# Mutations in an antibody Fv directed at RepA

The target was replication protein RepA from a Candidatus Aenigmatarchaeota archaeon.

Target sequence: MFALRYIPKKISEINSKTDSRIAIVGKVIEQGENSFVLEDDSGKVEIESEEEVELNKTVRVFCSLTENQLKADIVQSLNGFDLNLFNKVKELYNKAGV

Starting Fv, numbered sequentially along each chain: VH: QVQLQQSGPGLVKPSQTLSLTCAISGDSISASKSSWNWIRQSPSRGLEWLGRIYYKSEWVNDYALSVKSRITINPDTSKNQFSLQLNSVTPEDTAVYYCARRESGTRYTLGIWGQGTLVTVSS VL: DIQMTQSPSSLSASVGDRVTITCRASQTIVFFQAWYQQKPGKAPKLLIYAIDNLASGVPSRFSGSGSGTDFTLTISSLQPEDFATYYCQQNLLPYTFGQGTKVEIK

Predicted starting complex, target first:
């Protein structure tokens, strides 16, 4: 898959009508039968995946969105990543206009 | 054409164990894209999800916090069925109990339901 | 847990009426919202899955819409067999349901 761009999104920013390829950072809070649930500071979303993901790990998930269904294309583990610190830094940049 | 057929007693005394069975036809209980759920319905609480079981390398259970200390859901692969046991029941556990299949391929929907079993908890 | 709140709790309508039932989630739900129909003595029956997808065998007069926290079930022209109780649901564990909306004959 050449020249594909994944747009970074918070879970609450996902728009099923306009989005097709998105990247979401969050914590795995549930493992299901063919899916997992990802949580960030804005919400929760279930992502279809055949691969196991580790519960309570912070991951970046590159997703395809079709017909109101998210499917994981790539799951990237973020070792040592502090989601709370990341969100705080992001919030400070937004307030500063950068 | 998946079908779910429930069985079990409709009257249980307080402090005893509620026990129900759901038989599956048209699908395997160990199917990797399905989970097997129990839901109950009462006038005071409406529809309330109780728990599920599914197979992914091993049997996995998830239970609602409200009943987690009292509930057990078990598979029986030889009979292609799954059970509900709820210990130490009170009159507040009186409800119609449903089994249901959730399938990830249909956007994670409870699409197939059993016929329902009214369980009355009364002396 | 995500709370689902339906409005109204009940309504009276005539055959041929357009009926609208709303549901609000306590948190943003991206796709995993469904609608069910239940008649007395029967199990719930799936009508709408993934917000706006019609389940197999469900008449086209039923439709779903919404996003974020606000979701709507619409029956464009009410039929005699549509007098029932309708439930919204969200499909993230723990699965939760609205309290129901009873649609009665006027």
């Amino acid at each position: 898959m050449f020249a594909l761009r994944y747009i970074p999104k918070k879970i609450s920013e996902i728009n099923s009508k306009t989005d097709s390829r998105i990247a979401i950072v969050g914590k795995v809070i549930e493992q299901g039968e063919n899916s997992f649930v990802l949580e960030d500071d804005s919400g929760k979303v279930e992502i279809e995946s055949e691969e196991e993901v580790e519960l309570n790990k912070t991951v970046r998930v590159f997703c395809s969105l079709t017909e109101n269904q998210l499917k994981a294309d790539i799951v990237q583990s973020l070792n040592g990543f502090d989601l709370n610190l990341f969100n705080k830094v992001k919030e400070l940049y937004n307030k500063a206009g950068v | 054409q998946v079908q779910l057929q429930q069985s079990g007693p409709g009257l249980v005394k307080p402090s005893q164990t509620l026990s129900l069975t759901c038989a599956i036809s048209g699908d395997s209980i160990s199917a990797s894209k399905s989970s097997w759920n129990w839901i109950r319905q009462s006038p005071s609480r409406g529809l309330e999800w109780l728990g599920r079981i599914y197979y992914k390398s091993e049997w996995v259970n998830d239970y609602a916090l409200s009943v987690k200390s009292r509930i057990t859901i078990n598979p029986d692969t030889s009979k292609n069925q799954f059970s509900l046991q709820l210990n130490s029941v009170t009159p507040e556990d009186t409800a119609v109990y449903y089994c249901a299949r959730r399938e990830s391929g249909t956007r994670y929907t409870l699409g197939i339901w059993g016929q329902g079993t009214l369980v009355t908890v009364s002396s | 847990d995500i709370q689902m709140t339906q409005s109204p709790s009940s309504l009276s309508a005539s055959v041929g009426d357009r009926v609208t039932i709303t549901c609000r989630a306590s948190q943003t739900i991206v796709f995993f919202q469904a609608w069910y129909q239940q008649k007395p003595g029967k199990a719930p029956k799936l009508l709408i899955y993934a917000i706006d997808n019609l389940a197999s065998g469900v008449p086209s007069r039923f439709s779903g819409s919404g996003s974020g926290t606000d979701f709507t079930l619409t029956i464009s022209s009410l039929q005699p067999e549509d007098f029932a109780t309708y439930y919204c649901q969200q499909n993230l564990l723990p699965y939760t349901f609205g309290q129901g909306t009873k649609v009665e004959i006027k």

All structures and outcomes were computational predictions, and none was tested experimentally.

## Contacts around target Glu33, Glu46 and Asn68

The first candidate changed heavy-chain Tyr54 to Phe. The tyrosine had rested against target Gly32 and Glu33 and hydrogen-bonded to the Gln31 backbone. The mutation was predicted to favor complex formation strongly and became the running best. Phenylalanine kept the packing without the bond, while heavy-chain Ser35 and Tyr108 gained hydrogen bonds to the target. This patch apparently preferred a nonpolar ring.

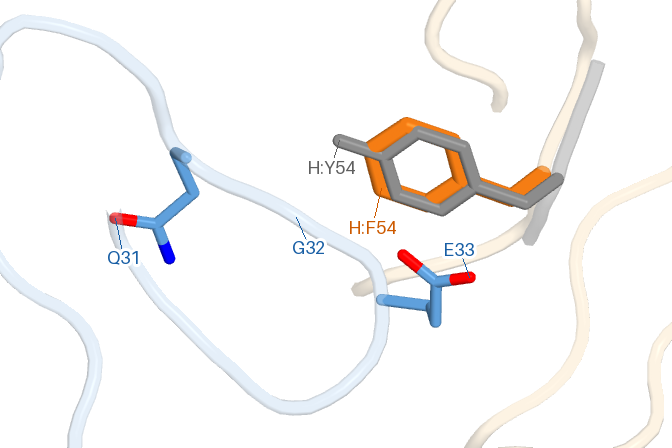
Heavy-chain Tyr54 (gray) to Phe (orange), beside target Gln31, Gly32 and Glu33 (blue). Dashes in these pictures mark polar contacts in a single prediction; the description keeps to bonds found in a majority of the models.

Heavy-chain Arg107 to Tyr replaced a residue that formed a salt bridge with target Glu67 and a hydrogen bond with Gln69. Predicted binding was weaker. The tyrosine lay along target Glu67 to Gln69, but its ring may have disturbed heavy-chain Tyr108, which stopped packing against target Asn34 and bonding to Glu48.

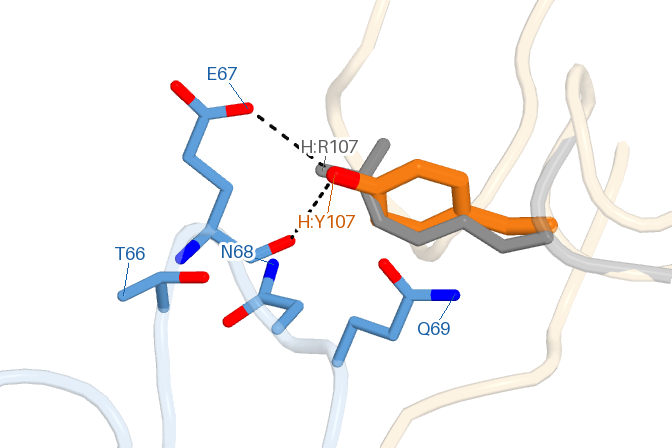
Heavy-chain Arg107 to Tyr, with target Thr66 through Gln69.

The next candidate paired light-chain Phe31 to Tyr with Ile51 to Val. Phe31 had nestled among target Ile14, Ser16, Leu65, Asn68 and Leu70, whereas the isoleucine only grazed Asn68. This binder was expected to attach far less firmly. Tyrosine lost target Ile14, and valine made no lasting contact. A hydroxyl may suit this largely hydrophobic patch poorly, although neither mutation was tested alone.

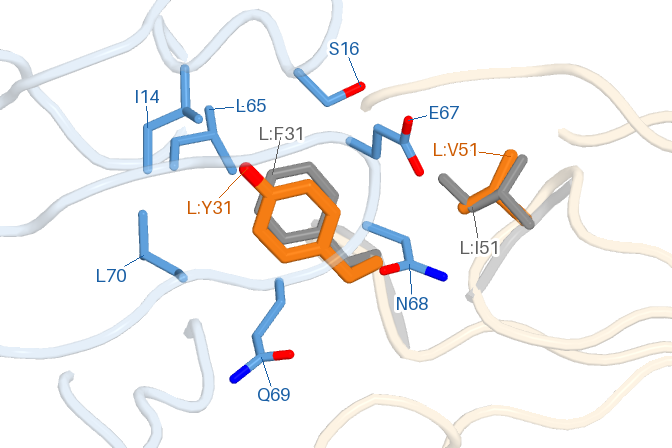
Light-chain Phe31 to Tyr and Ile51 to Val, near target Ile14, Leu65, Asn68 and Leu70.

Heavy-chain Arg107 to Thr came with light-chain Phe32 to Arg, replacing the partners of target Glu67 and Gln69, and of Val45 and Glu46, respectively. The predicted binding outlook was positive, and both were carried forward. Threonine made no stable contact, but the new arginine formed a salt bridge with target Glu46 and a hydrogen bond with Gln69. A polar partner for Glu46 plausibly helped, though the credit could not be divided.

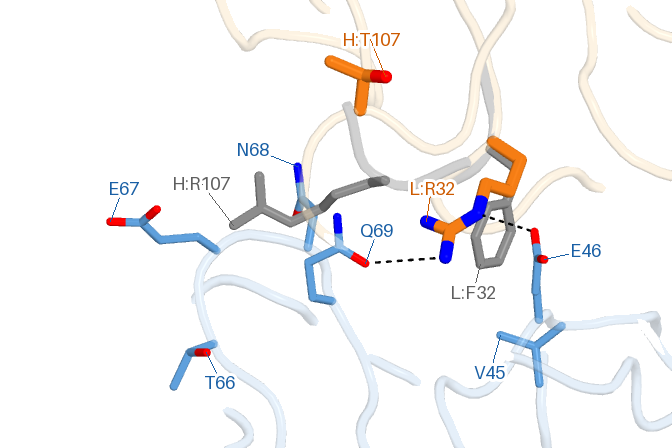
Light-chain Phe32 to Arg and heavy-chain Arg107 to Thr, with target Glu46, Glu67 and Gln69.

Heavy-chain Phe54 to Lys removed the ring covering target Gly32 and Glu33. In the prediction, this disfavored complex formation. Lysine touched the same residues, but heavy-chain Arg52 lost its salt bridge to target Glu33, perhaps through competition between neighboring positive charges.

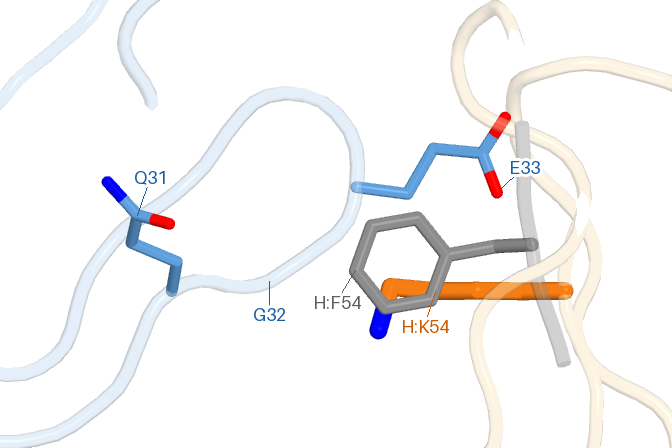
Heavy-chain Phe54 to Lys, beside target Gln31, Gly32 and Glu33.

## The acidic face around target Glu46 and Glu52

Heavy-chain Val60 to Tyr and Gly111 to Asp altered residues with no persistent target contact. Together they made predicted binding stronger and entered the running best. Tyrosine reached target Glu52 with a hydrogen bond, and heavy-chain Lys56 gained bonds to the target backbone at Glu33 and Glu50. Tyrosine's longer reach was the simplest explanation, but the aspartate, still unengaged, might have acted indirectly.

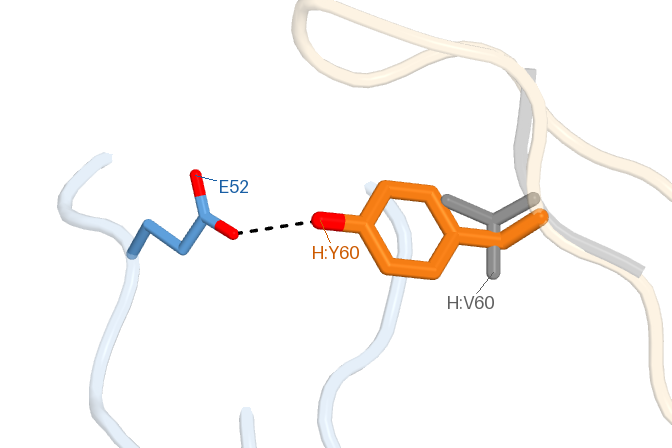
Heavy-chain Val60 to Tyr, with target Glu52.

Light-chain Arg32 to Asn shortened the side chain linking target Glu46 and Gln69. The binder was expected to attach about as firmly, so the running best stood. Asparagine hydrogen-bonded to Glu46, suggesting that a neutral donor could serve in place of a charge.

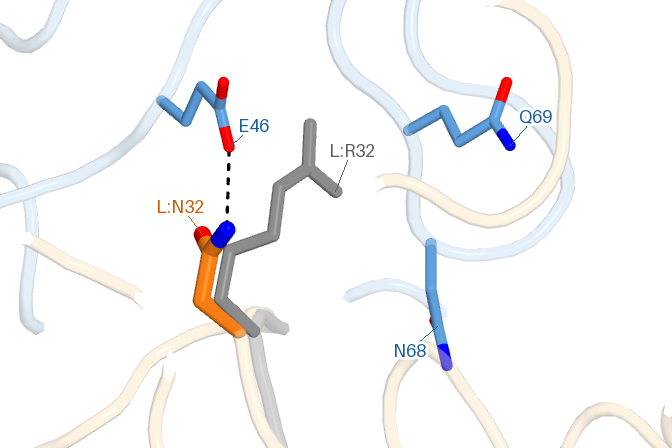
Light-chain Arg32 to Asn, with target Glu46, Asn68 and Gln69.

Heavy-chain Thr106 to Ser trimmed a residue that by then had no steady partner. The computed binding outlook was neutral, and threonine stayed. Serine was equally unengaged, so the methyl group probably mattered little.

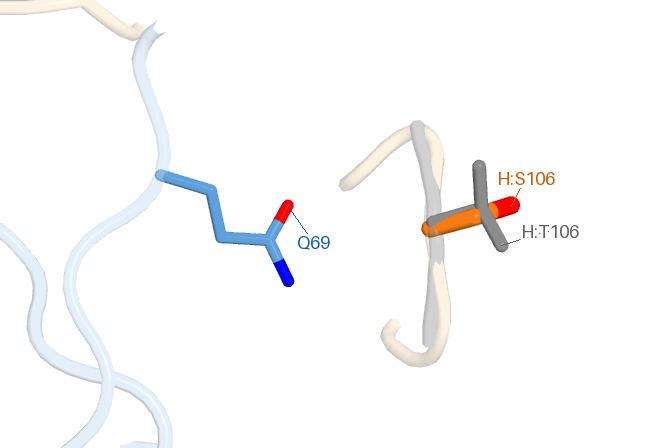
Heavy-chain Thr106 to Ser, near target Gln69.

## The target loops bearing Asn34 and Asn68

Another candidate combined heavy-chain Ser35 to Ile and Tyr60 to Phe with light-chain Phe31 to Tyr and Asp52 to Thr. The original residues had, respectively, brushed target Glu33, bonded to Glu52, occupied the Ile14 patch and bonded to Asn68. The set was predicted to disfavor complex formation. Isoleucine added little contact, both hydrogen bonds disappeared, and the new tyrosine again lost target Ile14, though it bonded to the Thr66 backbone. Any of these losses could have contributed.

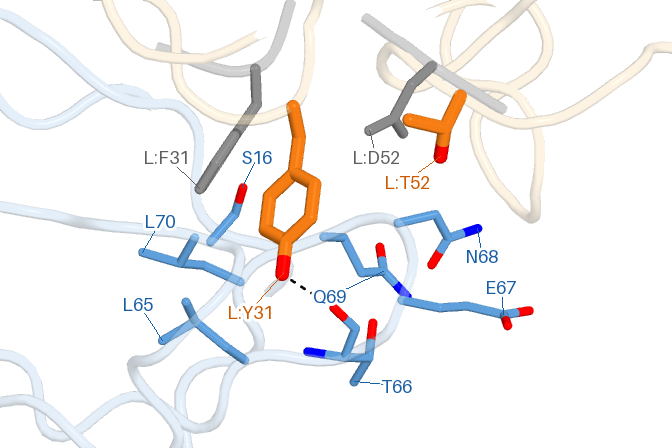
Light-chain Phe31 to Tyr and Asp52 to Thr, with target Ser16 and Leu65 through Leu70.

Heavy-chain Ser104 to Tyr enlarged a residue hydrogen-bonded to target Glu33 and, through its own backbone, to Asn34. Modelled binding became weaker. Only the backbone bond survived, and heavy-chain Arg52 lost its salt bridge to target Glu33, suggesting too little room for a ring.

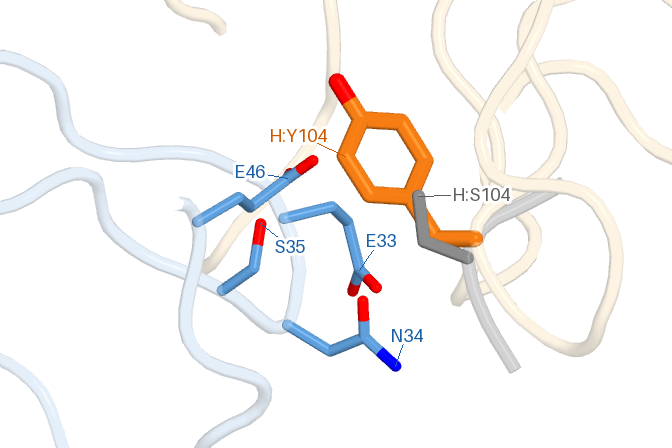
Heavy-chain Ser104 to Tyr, with target Glu33, Asn34, Ser35 and Glu46.

Heavy-chain Phe54 to His, Thr107 to Lys and Tyr108 to Pro were tried with light-chain Leu92 to Val. The phenylalanine had covered target Gly32 and Glu33, the tyrosine Glu46, Glu48 and Gln69, and the leucine Lys44, while the threonine was free. This binder was expected to attach far less firmly. Histidine traded its packing for a bond to the target Gln31 backbone, valine touched Val37 and Lys44, and neither lysine nor proline engaged. Losing the packing of both aromatic residues was a plausible cause, though not an isolated one.

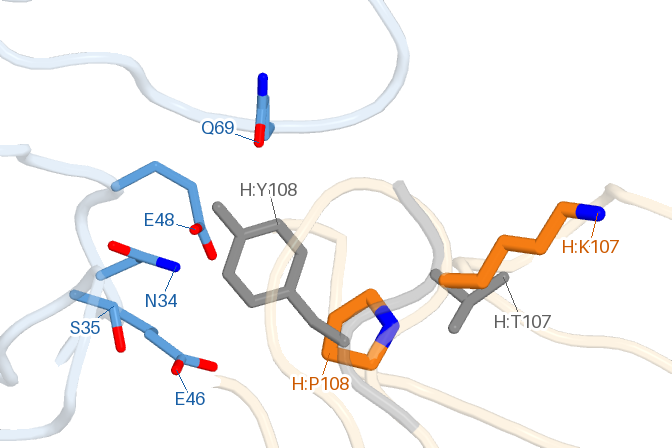
Heavy-chain Tyr108 to Pro and Thr107 to Lys, near target Asn34, Glu46, Glu48 and Gln69.

## Contacts around target Glu46, Glu50 and Glu67

Heavy-chain Ile29 to Val and Ser35 to Ala accompanied light-chain Arg32 to Asn and Asn53 to Lys. The isoleucine had lacked a target partner, the serine skimmed target Glu33, the arginine held Glu46 and Gln69, and the asparagine grazed Glu67 and Asn68. The predicted binding outlook was positive, making this the running best. Valine remained unengaged, alanine settled against target Glu33, asparagine bonded to Glu46, and lysine formed a salt bridge with Glu67. Because Arg32 to Asn alone had been neutral, the new charge pair or the alanine packing seemed likelier contributors.

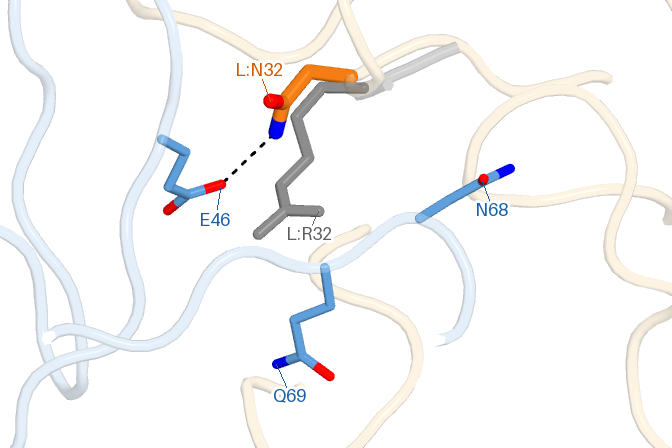
Light-chain Arg32 to Asn, beside target Glu46, Asn68 and Gln69.

Heavy-chain Ser32 to Thr, at the fringe of target Glu33 and Asn34, was paired with light-chain Lys53 to Arg, where lysine met target Glu67 and Asn68. Predicted complex formation was essentially unaffected, and neither was kept. Threonine stayed peripheral and arginine preserved the salt bridge, suggesting that either positive side chain would do.

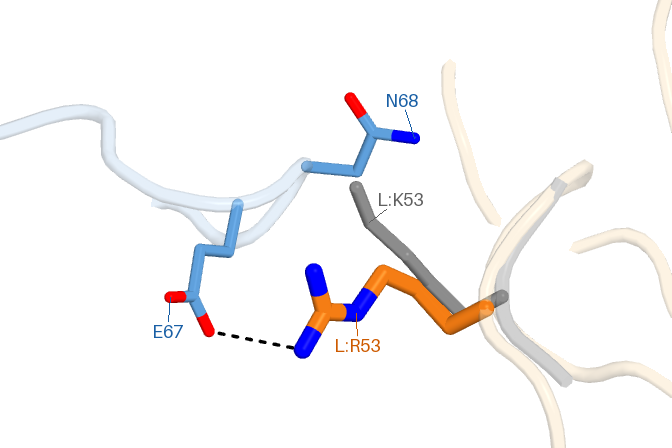
Light-chain Lys53 to Arg, with target Glu67 and Asn68.

Heavy-chain Lys56 to Tyr was combined with light-chain Ala50 to Tyr. The lysine had lain against target Glu33 and Glu52 and bonded to the Ser49 and Glu50 backbone, while the alanine's backbone bonded to Asn68. The pair made predicted binding weaker. Yet both rings added packing, the heavy-chain one against target Gln31 and Glu51, the light-chain one against Asn68 and Gln69. The contacts did not readily explain the result, although removing a positive charge among glutamates may have been costly.

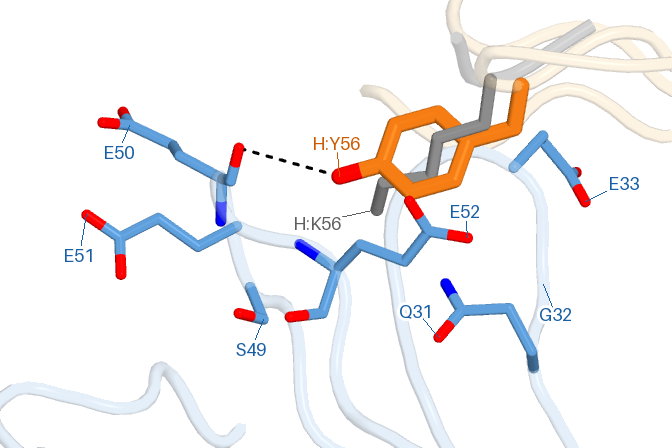
Heavy-chain Lys56 to Tyr, with target Gln31, Glu33 and Ser49 through Glu52.

Heavy-chain Ser32 to Arg, Ser34 to Val and Glu103 to Gly came with light-chain Asn32 to Glu. Both serines had brushed target Glu33, the glutamate had no regular contact, and the asparagine bonded to Glu46. The binder was expected to attach with similar firmness, and the running best stood. Arginine and neighboring heavy-chain Lys33 formed salt bridges with target Glu50, while valine and glycine gained no contacts. The new glutamate bonded to the target Glu46 backbone but brought like charges together, so gains and penalties may have cancelled.

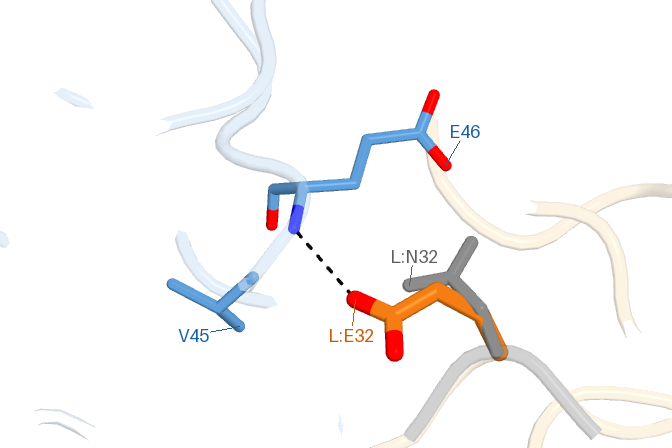
Light-chain Asn32 to Glu, beside target Val45 and Glu46.

## The interface as a whole

The best design carried heavy-chain Ile29 to Val, Ser35 to Ala, Tyr54 to Phe, Val60 to Tyr, Arg107 to Thr and Gly111 to Asp, with light-chain Phe32 to Asn and Asn53 to Lys. It was predicted to bind far better than the starting Fv, through a confidently modelled interface.

Final sequence: VH: QVQLQQSGPGLVKPSQTLSLTCAISGDSVSASKSAWNWIRQSPSRGLEWLGRIFYKSEWYNDYALSVKSRITINPDTSKNQFSLQLNSVTPEDTAVYYCARRESGTTYTLDIWGQGTLVTVSS VL: DIQMTQSPSSLSASVGDRVTITCRASQTIVFNQAWYQQKPGKAPKLLIYAIDKLASGVPSRFSGSGSGTDFTLTISSLQPEDFATYYCQQNLLPYTFGQGTKVEIK

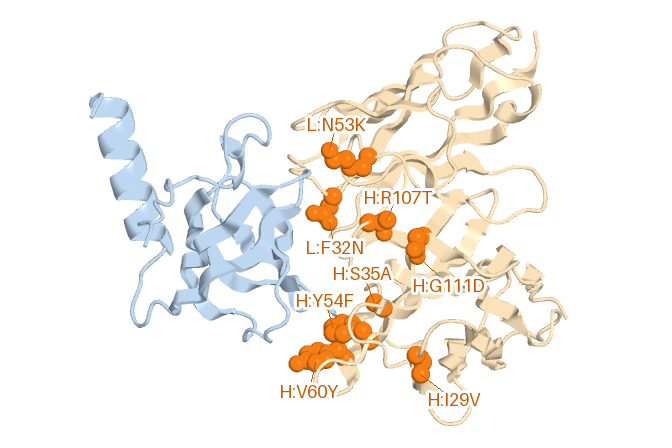
The final complex, with the target pale blue, the binder pale orange and mutated side chains as orange spheres.

The predictions favored positive charges and hydrogen-bond donors against this acidic target. Heavy-chain Arg52 and Arg102 between them paired with target Glu30, Glu33 and Glu46, while heavy-chain Lys56 and Tyr60 engaged the target around Glu52. Light-chain position 32 accepted Asn or Arg opposite target Glu46, and light-chain position 53 accepted Lys or Arg opposite target Glu67. Packing was best served by phenylalanine at heavy-chain 54 and light-chain 31, tyrosine at heavy-chain 108 and a small polar residue at heavy-chain 104.

The predictions disfavored tyrosine at heavy-chain 54, 104 and 107, and lysine at heavy-chain 54. Evidence from combined mutations also argued, less directly, against tyrosine at light-chain 31 and against replacing heavy-chain Lys56 or Tyr108. Every candidate that lost the salt bridge between heavy-chain Arg52 and target Glu33 was predicted to bind less well.